The target is holo-[acyl-carrier-protein] synthase from Flavonifractor.

Target sequence: MVVGIGTDIVTKTELRPEWLKPEDPFCHATFTAMEQREGAERRDRHSYFCGRFAAKEAVFKTLGLPTDTRLPLREIEILGGDLSAPAVRLHASAAEAARRRGIRSILLTLTHNADYTVAFALAQGGPNSNEEELWQT

Starting nanobody, numbered sequentially along the chain: QVQLQESGGGLVQAGGSLRLSCAASGFTVSDYDNGWYRQAPGKEREFVAWIEFGGGTRYADSVKGRFTISRDNAKNTVYLQMNSLKPEDTAVYYCARLLGGASPRGFYWGQGTQVTVSS

Co-folded model of the target and the binder:
């Protein structure tokens, strides 16, 4: 059963390169250590992080929270996506929000061109084999 | 309705001190991450100091040991104490708020206050 849907578009100039330096508080609040390592291995590091940012915003929108809710985007971890769909993993308050909403899985897809990246997320409830992969307790 | 108003900038001799203030209205500073960026002429705006809603602090390497960020929740104000100032610290200093994890995304900025350090 579809519980929530979210989309987001990021213009690649929205994320300033200086914000993506490890010492910057935006980078710390937005990306996990695993995501930062994965991004460092990509040819286009900036496009990688724009994609992850759009994806995190799209996933956040599936959680059904008020738009002004304070939720660090690092709690929405997105890894992989080289050869298959990226995997979504929720932590802390993001995982708790998903549980309260009855979300058992989140599907995610991304696309981009030279100027933008777009993310689409679909949250599903009911029986699903990847519930344990969605969040940690 | 959200406003960030900086004050306390000015001209100071190298080795001197200044305290910047950022008075916030329209939100409670202790509920958000707040801090300071600076921009020198012809350069990119760069991170200076940060205080998280939980109280954790972060500093750029160029200011560690010299600058201290703090907040006064009763006055809804964020401070930057700048000691041992150098000519390289000359910049417009911006107060910032970051809304982590929700729209609207990105930073909320103040108008900036000029700091000039003379040799």
């Amino acid at each position: 059963m579809v519980v929530g849907i979210g989309t987001d578009i990021v213009t690649k100039t929205e994320l300033r390169p200086e914000w993506l330096k490890p010492e910057d508080p935006f980078c710390h609040a937005t990306f996990t250590a695993m995501e930062q390592r994965e991004g460092a291995e990509r040819r286009d590091r900036h496009s990688y992080f724009c994609g992850r940012f759009a994806a995190k915003e799209a996933v956040f929108k599936t959680l059904g929270l008020p738009t002004d809710t304070r939720l660090p985007l690092r709690e929405i971890e997105i890894l992989g996506g080289d050869l298959s769909a990226p995997a979504v993993r929720l932590h802390a308050s993001a995982a708790e929000a998903a549980r309260r909403r009855g979300i058992r899985s989140i599907l995610l897809t991304l696309t981009h061109n030279a100027d933008y990246t777009v993310a689409f997320a679909l949250a599903q409830g009911g029986p699903n084999s990847n519930e344990e992969e969605l969040w940690q307790t | 309705q959200v406003q960030l108003q900086e004050s306390g900038g000015g001209l100071v001799q190298a080795g001197g001190s200044l305290r910047l203030s950022c008075a916030a209205s329209g939100f409670t500073v202790s509920d958000y991450d707040n801090g300071w960026y600076r921009q020198a002429p012809g350069k990119e705006r760069e991170f200076v100091a940060w205080i998280e809603f939980g109280g954790g602090t972060r500093y750029a390497d160029s200011v560690k040991g010299r600058f201290t960020i703090s907040r006064d929740n009763a006055k809804n104000t964020v401070y930057l104490q700048m000691n041992s100032l150098k000519p390289e610290d000359t910049a417009v200093y911006y107060c910032a708020r970051l809304l982590g994890g929700a729209s609207p995304r990105g930073f909320y900025w103040g108008q900036g206050t000029q700091v000039t350090v003379s040799s």

All structures and binding outcomes here were predicted, not measured.

The binder bearing Gly101→Pro in CDR3 was predicted to outperform the starting design. Glycine had only grazed the target's Phe60 and Leu73, whereas proline packed against both and against Leu71. The binder's Arg105 also gained packing on target Glu14. The ring probably supplied nonpolar surface for this hydrophobic patch and may have stiffened the loop. Pro101 was carried forward.

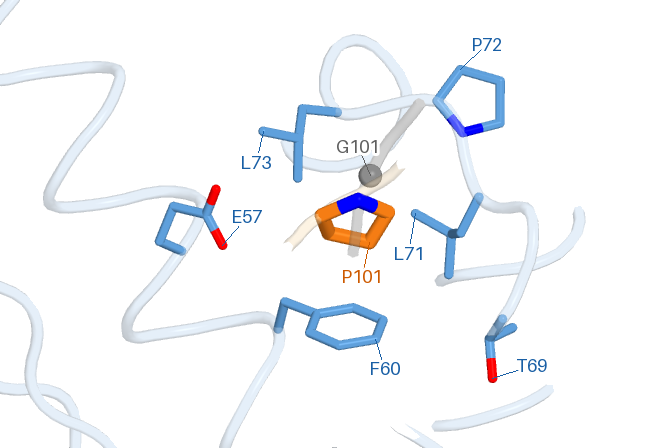
Gly101→Pro, with the old residue in gray, the new in orange and target residues, including Phe60, Leu71 and Leu73, in blue. Throughout, dashed lines are the polar contacts of just the one model drawn; the text follows the consensus of the predictions, so the two can differ.

As a result of Glu52→Asp in CDR2, much predicted affinity was lost. Glutamate had just reached the target's His28, while the shorter aspartate made no lasting contact, and the backbone hydrogen bond from binder Asp31 to target Arg70 disappeared. These small changes did not fully explain so large a drop. Glu52 stayed.

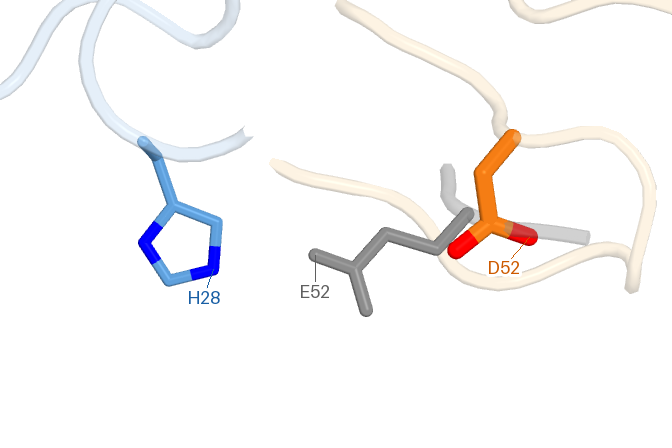
Glu52→Asp beside the target's His28.

After Asp31→Ile in CDR1, the modelled interface was plausibly less stable. Asp31 had hydrogen-bonded through its backbone to Arg70, in a target loop, but isoleucine only brushed that residue. An acidic side chain may suit the neighborhood of this positive charge better than a hydrophobic one. The mutation was dropped.

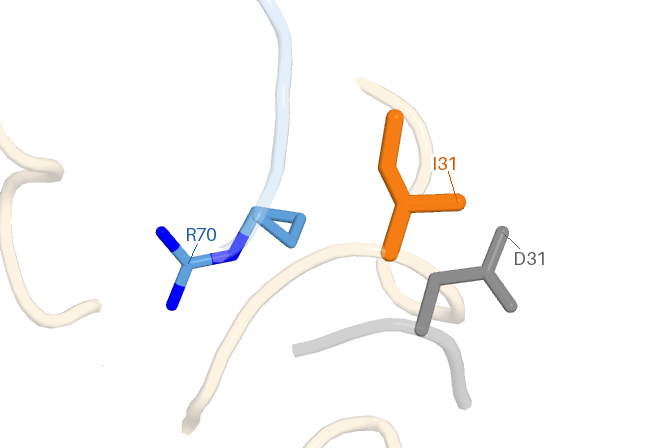
Asp31→Ile beside the target's Arg70.

Checked in silico, Tyr32→Phe in CDR1 with Arg58→Tyr in CDR2 looked like a downgrade. Position 32 remained at the fringe of target Arg70. Arg58 had hydrogen-bonded to the backbone of target Glu23 and rested on His28; tyrosine traded both for packing on Pro25. Binder Arg105 also lost its packing on target Glu14. Losing Arg58 was the likelier cause, but the two mutations were not separated, and neither was kept.

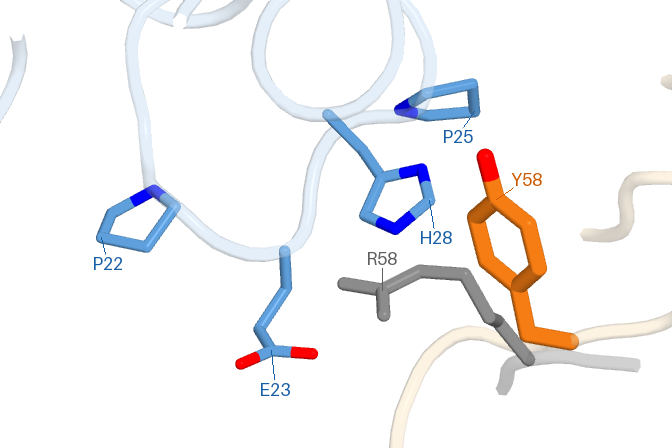
Arg58→Tyr with the target's Pro22, Glu23, Pro25 and His28.

The design bearing Ala102→Tyr in CDR3 was predicted to underperform the best design so far. Alanine had lightly touched the target's Glu57 and Thr67. Tyrosine lay against Phe60, Thr67, Asp68 and Thr69 and hydrogen-bonded to the Thr69 backbone, while binder Tyr37 gained packing on target Asp24. The added contacts did not explain the loss, although fitting a large ring here may have strained the loop. Ala102 remained.

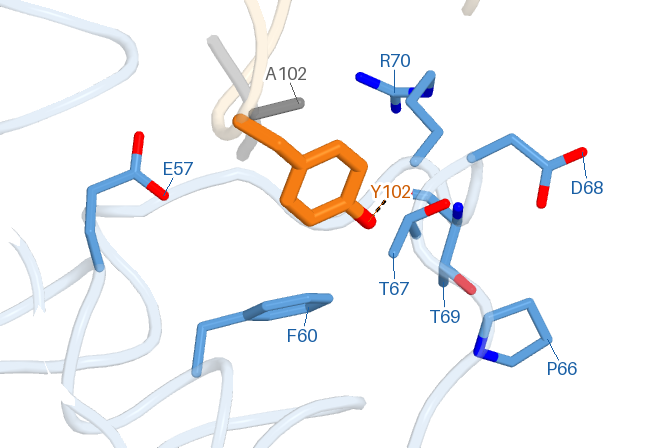
Ala102→Tyr with the target's Glu57, Phe60 and the stretch from Pro66 to Arg70.

With Pro101→Ala and Phe107→Ile together in CDR3, predicted affinity fell sharply. Proline had covered the target's Phe60, Leu71 and Leu73, and phenylalanine its Trp19 and Phe26. The new binder could not be placed reliably on the target. Trimming two hydrophobic contacts at once probably cost too much, though neither mutation could be blamed alone. Both were discarded.

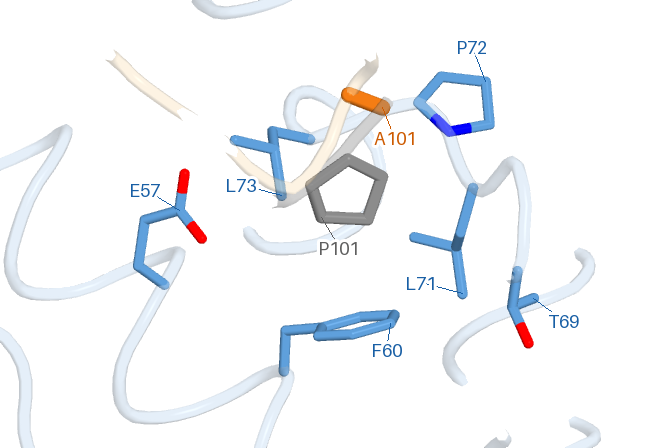
Pro101→Ala with target residues including Phe60, Leu71 and Leu73.

After Tyr32→Asn in CDR1, the modelled interface was plausibly more stable. Both side chains merely skimmed target Arg70, so direct contact did not explain the gain. Elsewhere, binder Tyr37 settled against target Asp24 and binder Arg105 against target Leu15, suggesting that the smaller polar residue let the nanobody sit a little differently. Asn32 joined Pro101 in the best design so far.

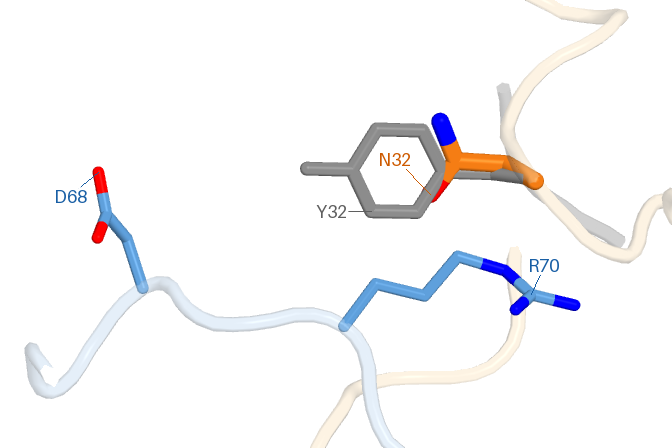
Tyr32→Asn near the target's Asp68 and Arg70.

In silico, Asp33→Ile in CDR1 looked like a severe downgrade. In the best design so far, Asp33 formed a salt bridge with target Arg70; with isoleucine, no dependable binding arrangement emerged. A branched hydrocarbon cannot replace that charge pairing, and it may also have disturbed the loop. Asp33 was retained.

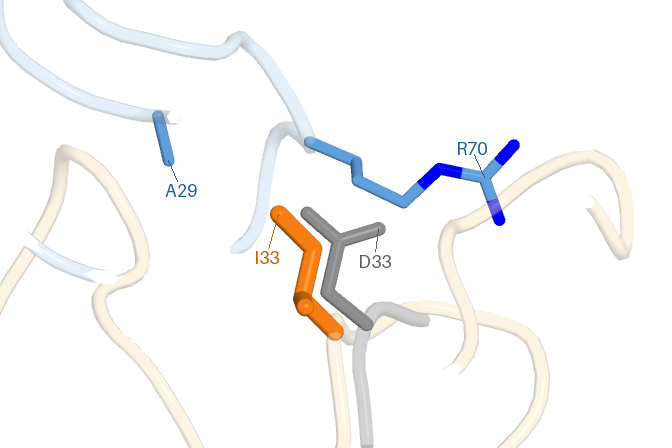
Asp33→Ile with the target's Ala29 and Arg70.

The binder bearing Gly54→Ser in CDR2 was predicted to perform much like the best design so far. Neither residue kept contact with the target, so the added hydroxyl apparently had no partner to gain there. Glycine stayed.

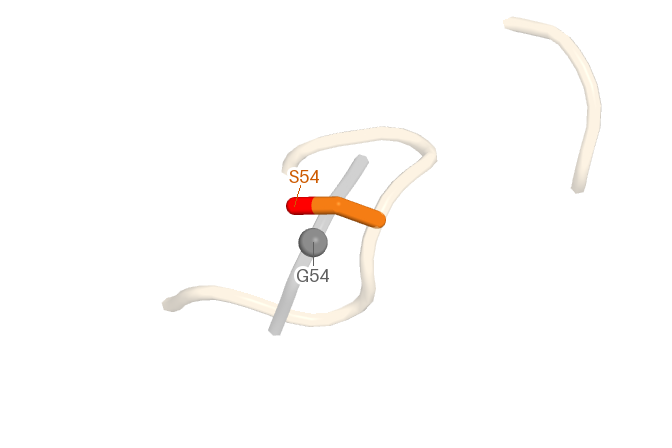
Gly54→Ser, with no target residue close enough to draw.

As a result of Asp31→Phe in CDR1, predicted affinity was lost. This time the backbone hydrogen bond to target Arg70 survived, but binder Arg58 lost a hydrogen bond to target His28, and binder Arg105 came away from target Leu15. Two hydrophobic replacements had now fared worse, with or without the backbone bond, suggesting that the aspartate side chain itself mattered. It was kept.

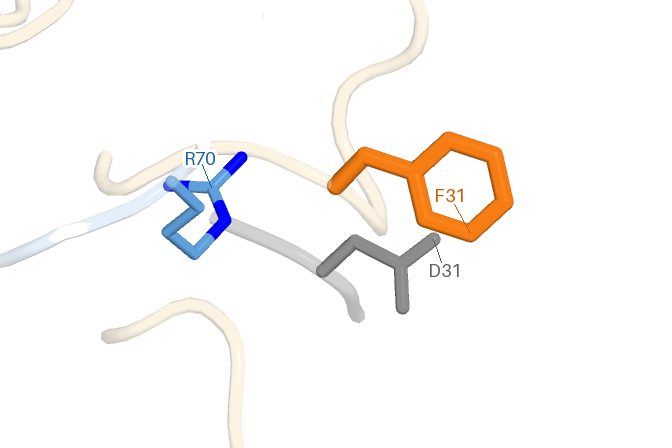
Asp31→Phe beside the target's Arg70.

After Phe53→Tyr in the binder's CDR2, the modelled interface was plausibly as stable as before. Either ring lay against target Arg70. An aromatic face suits arginine's flat charged group, and the extra hydroxyl seemed to add nothing. The mutation was not adopted.

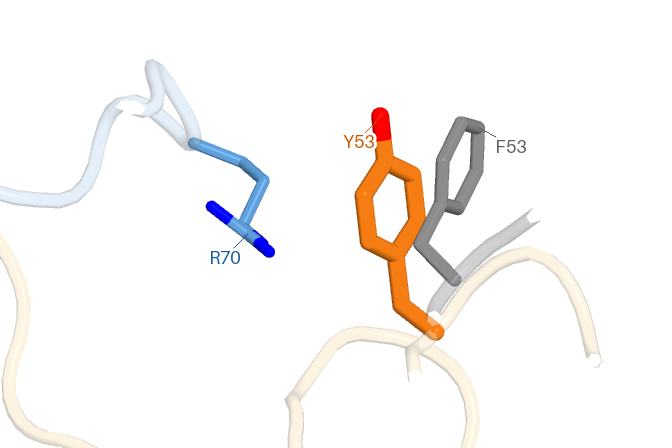
The binder's Phe53→Tyr beside the target's Arg70.

Checked in silico, Ser103→Arg with Pro104→Gly in CDR3 looked like an upgrade. Neither old residue had steadily engaged the target. Arg103 now brushed the target's Thr67 and Asp68, and Gly104 its helical Phe53 and Glu57. Meanwhile, binder Tyr37 and Phe47 lost packing on target Asp24 and Glu23, respectively, and binder Arg58 lost its hydrogen bond to target His28. Positive charge near Asp68 or a freer backbone may have outweighed those losses, but neither mutation was tested alone. Both were carried forward.

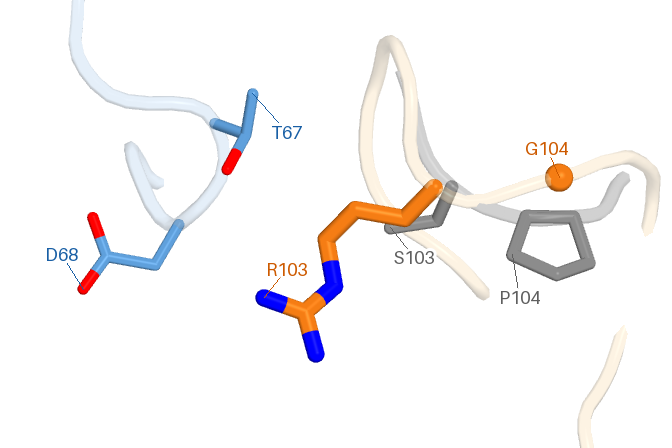
Ser103→Arg and Pro104→Gly with the target's Thr67 and Asp68.

The design bearing Asn34→Thr in CDR1 was predicted to perform about as well as the best design so far. Neither side chain had a persistent partner on the target. Binder Pro101 lost its packing on target Leu71, with no evident cost. Asn34 remained.

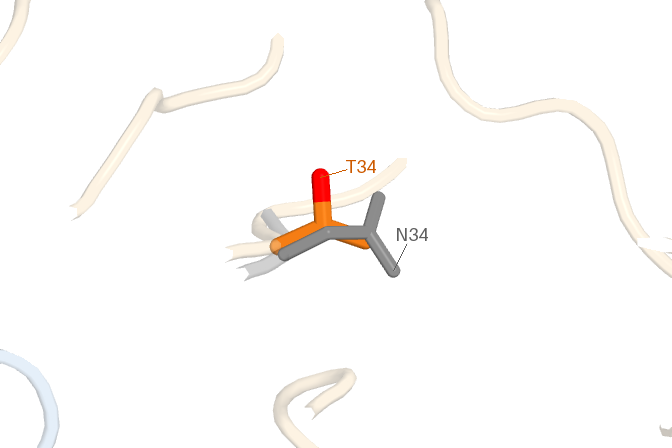
Asn34→Thr, with no target residue near enough to show.

When Glu52→Asp in CDR2 was tried again, now on the best design so far, predicted affinity was essentially neither gained nor lost. Glu52 by then hydrogen-bonded to target His28, and aspartate gave up that contact. The same mutation had been very costly earlier, so its effect apparently depended on the rest of the binder, in a way the local contacts did not explain. Glu52 stayed.

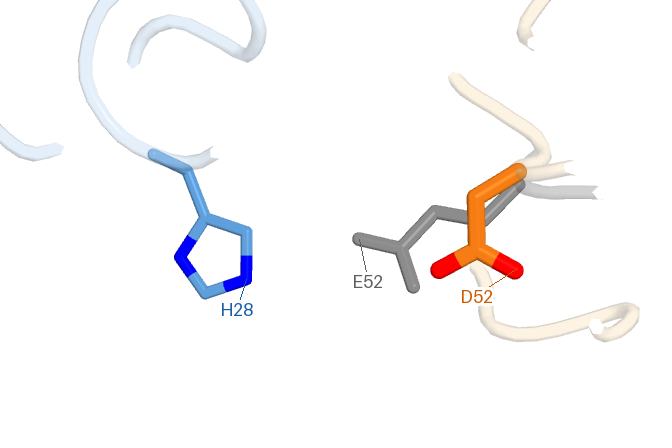
Glu52→Asp with the target's His28.

After Pro101→Glu in CDR3, the modelled interface was plausibly far less stable. Packing on the target's Phe60, Leu71 and Leu73 vanished, and the new carboxylate sat close to target Glu57. Lost hydrophobic contact and charge repulsion probably acted together, and a regained salt bridge between binder Asp33 and target Arg70 did not compensate. Proline was retained.

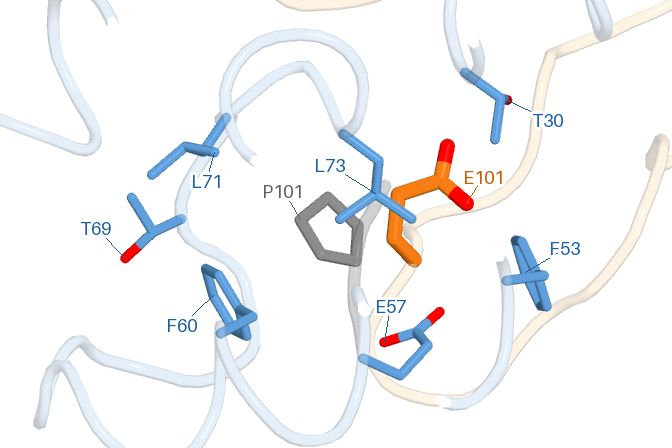
Pro101→Glu with target residues including Glu57, Phe60, Leu71 and Leu73.

In silico, Asp31→Trp in CDR1 with Pro101→Met in CDR3 looked like a major downgrade. Position 31 only grazed target Arg70, before and after. Methionine still packed against the target's Phe60 and Leu73 but exchanged Leu71 for Glu57. Binder Ala102 lost its backbone hydrogen bond to Glu57 while gaining packing on target Thr67, and binder Tyr37 regained packing on target Asp24. Methionine may not have held the loop as proline did, but hydrophobic residues at position 31 had already proved costly, so the blame could not be divided. Neither mutation was kept.

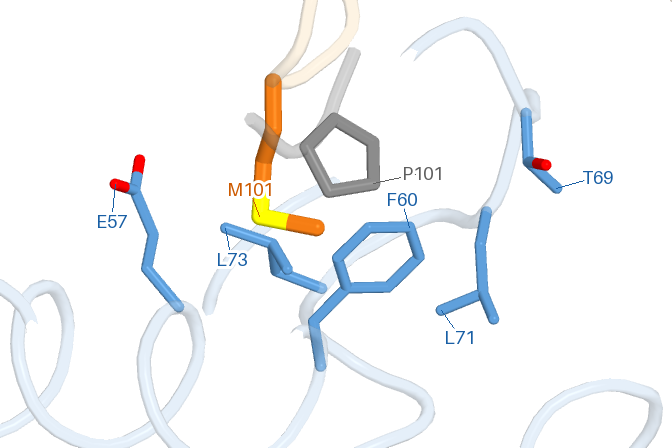
Pro101→Met with the target's Glu57, Phe60, Thr69, Leu71 and Leu73.

The best design overall carried Tyr32→Asn, Gly101→Pro, Ser103→Arg and Pro104→Gly. It was predicted to bind far better than the starting nanobody, with a confidently modelled interface.

Final sequence: QVQLQESGGGLVQAGGSLRLSCAASGFTVSDNDNGWYRQAPGKEREFVAWIEFGGGTRYADSVKGRFTISRDNAKNTVYLQMNSLKPEDTAVYYCARLLGPARGRGFYWGQGTQVTVSS

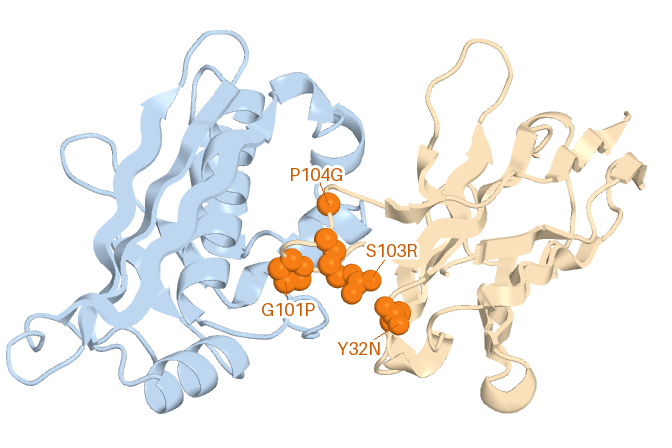
The final complex, with the target in pale blue, the binder in pale orange and side chains that differ from the start as orange spheres.

Against this target, the predictions favored a CDR3 that combined compact hydrophobic packing with well-placed charge. Proline at 101 covered the target's Phe60, Leu71 and Leu73, while a small Ala102 lay on Phe60 and bonded through its backbone to Glu57. Arg103 and Gly104 were favored as a pair. The binder's aromatic Phe107 met target Trp19 and Phe26, with binder Leu98 also on Phe26. Binder Arg105, never varied, formed salt bridges with target Asp8 and Glu14 and a hydrogen bond to the Ile9 backbone.

The framework and CDR2 supplied the rest of the modelled interface. The binder's aromatic Phe47 and Trp50 rested on target Pro25, its Tyr37 hydrogen-bonded to target Asp24, and its Glu44 paired with target Arg16, although none of these was varied. Binder Arg58 reached the backbone of target Pro22 and Glu23, and binder Glu52 reached target His28. In CDR1, the predictions favored small polar or acidic residues: Asp31, Asn32 and Asp33. They argued against hydrophobic replacements at 31 or 33, negative charge at 101, a bulky ring at 102, and trimming 101 and 107 together.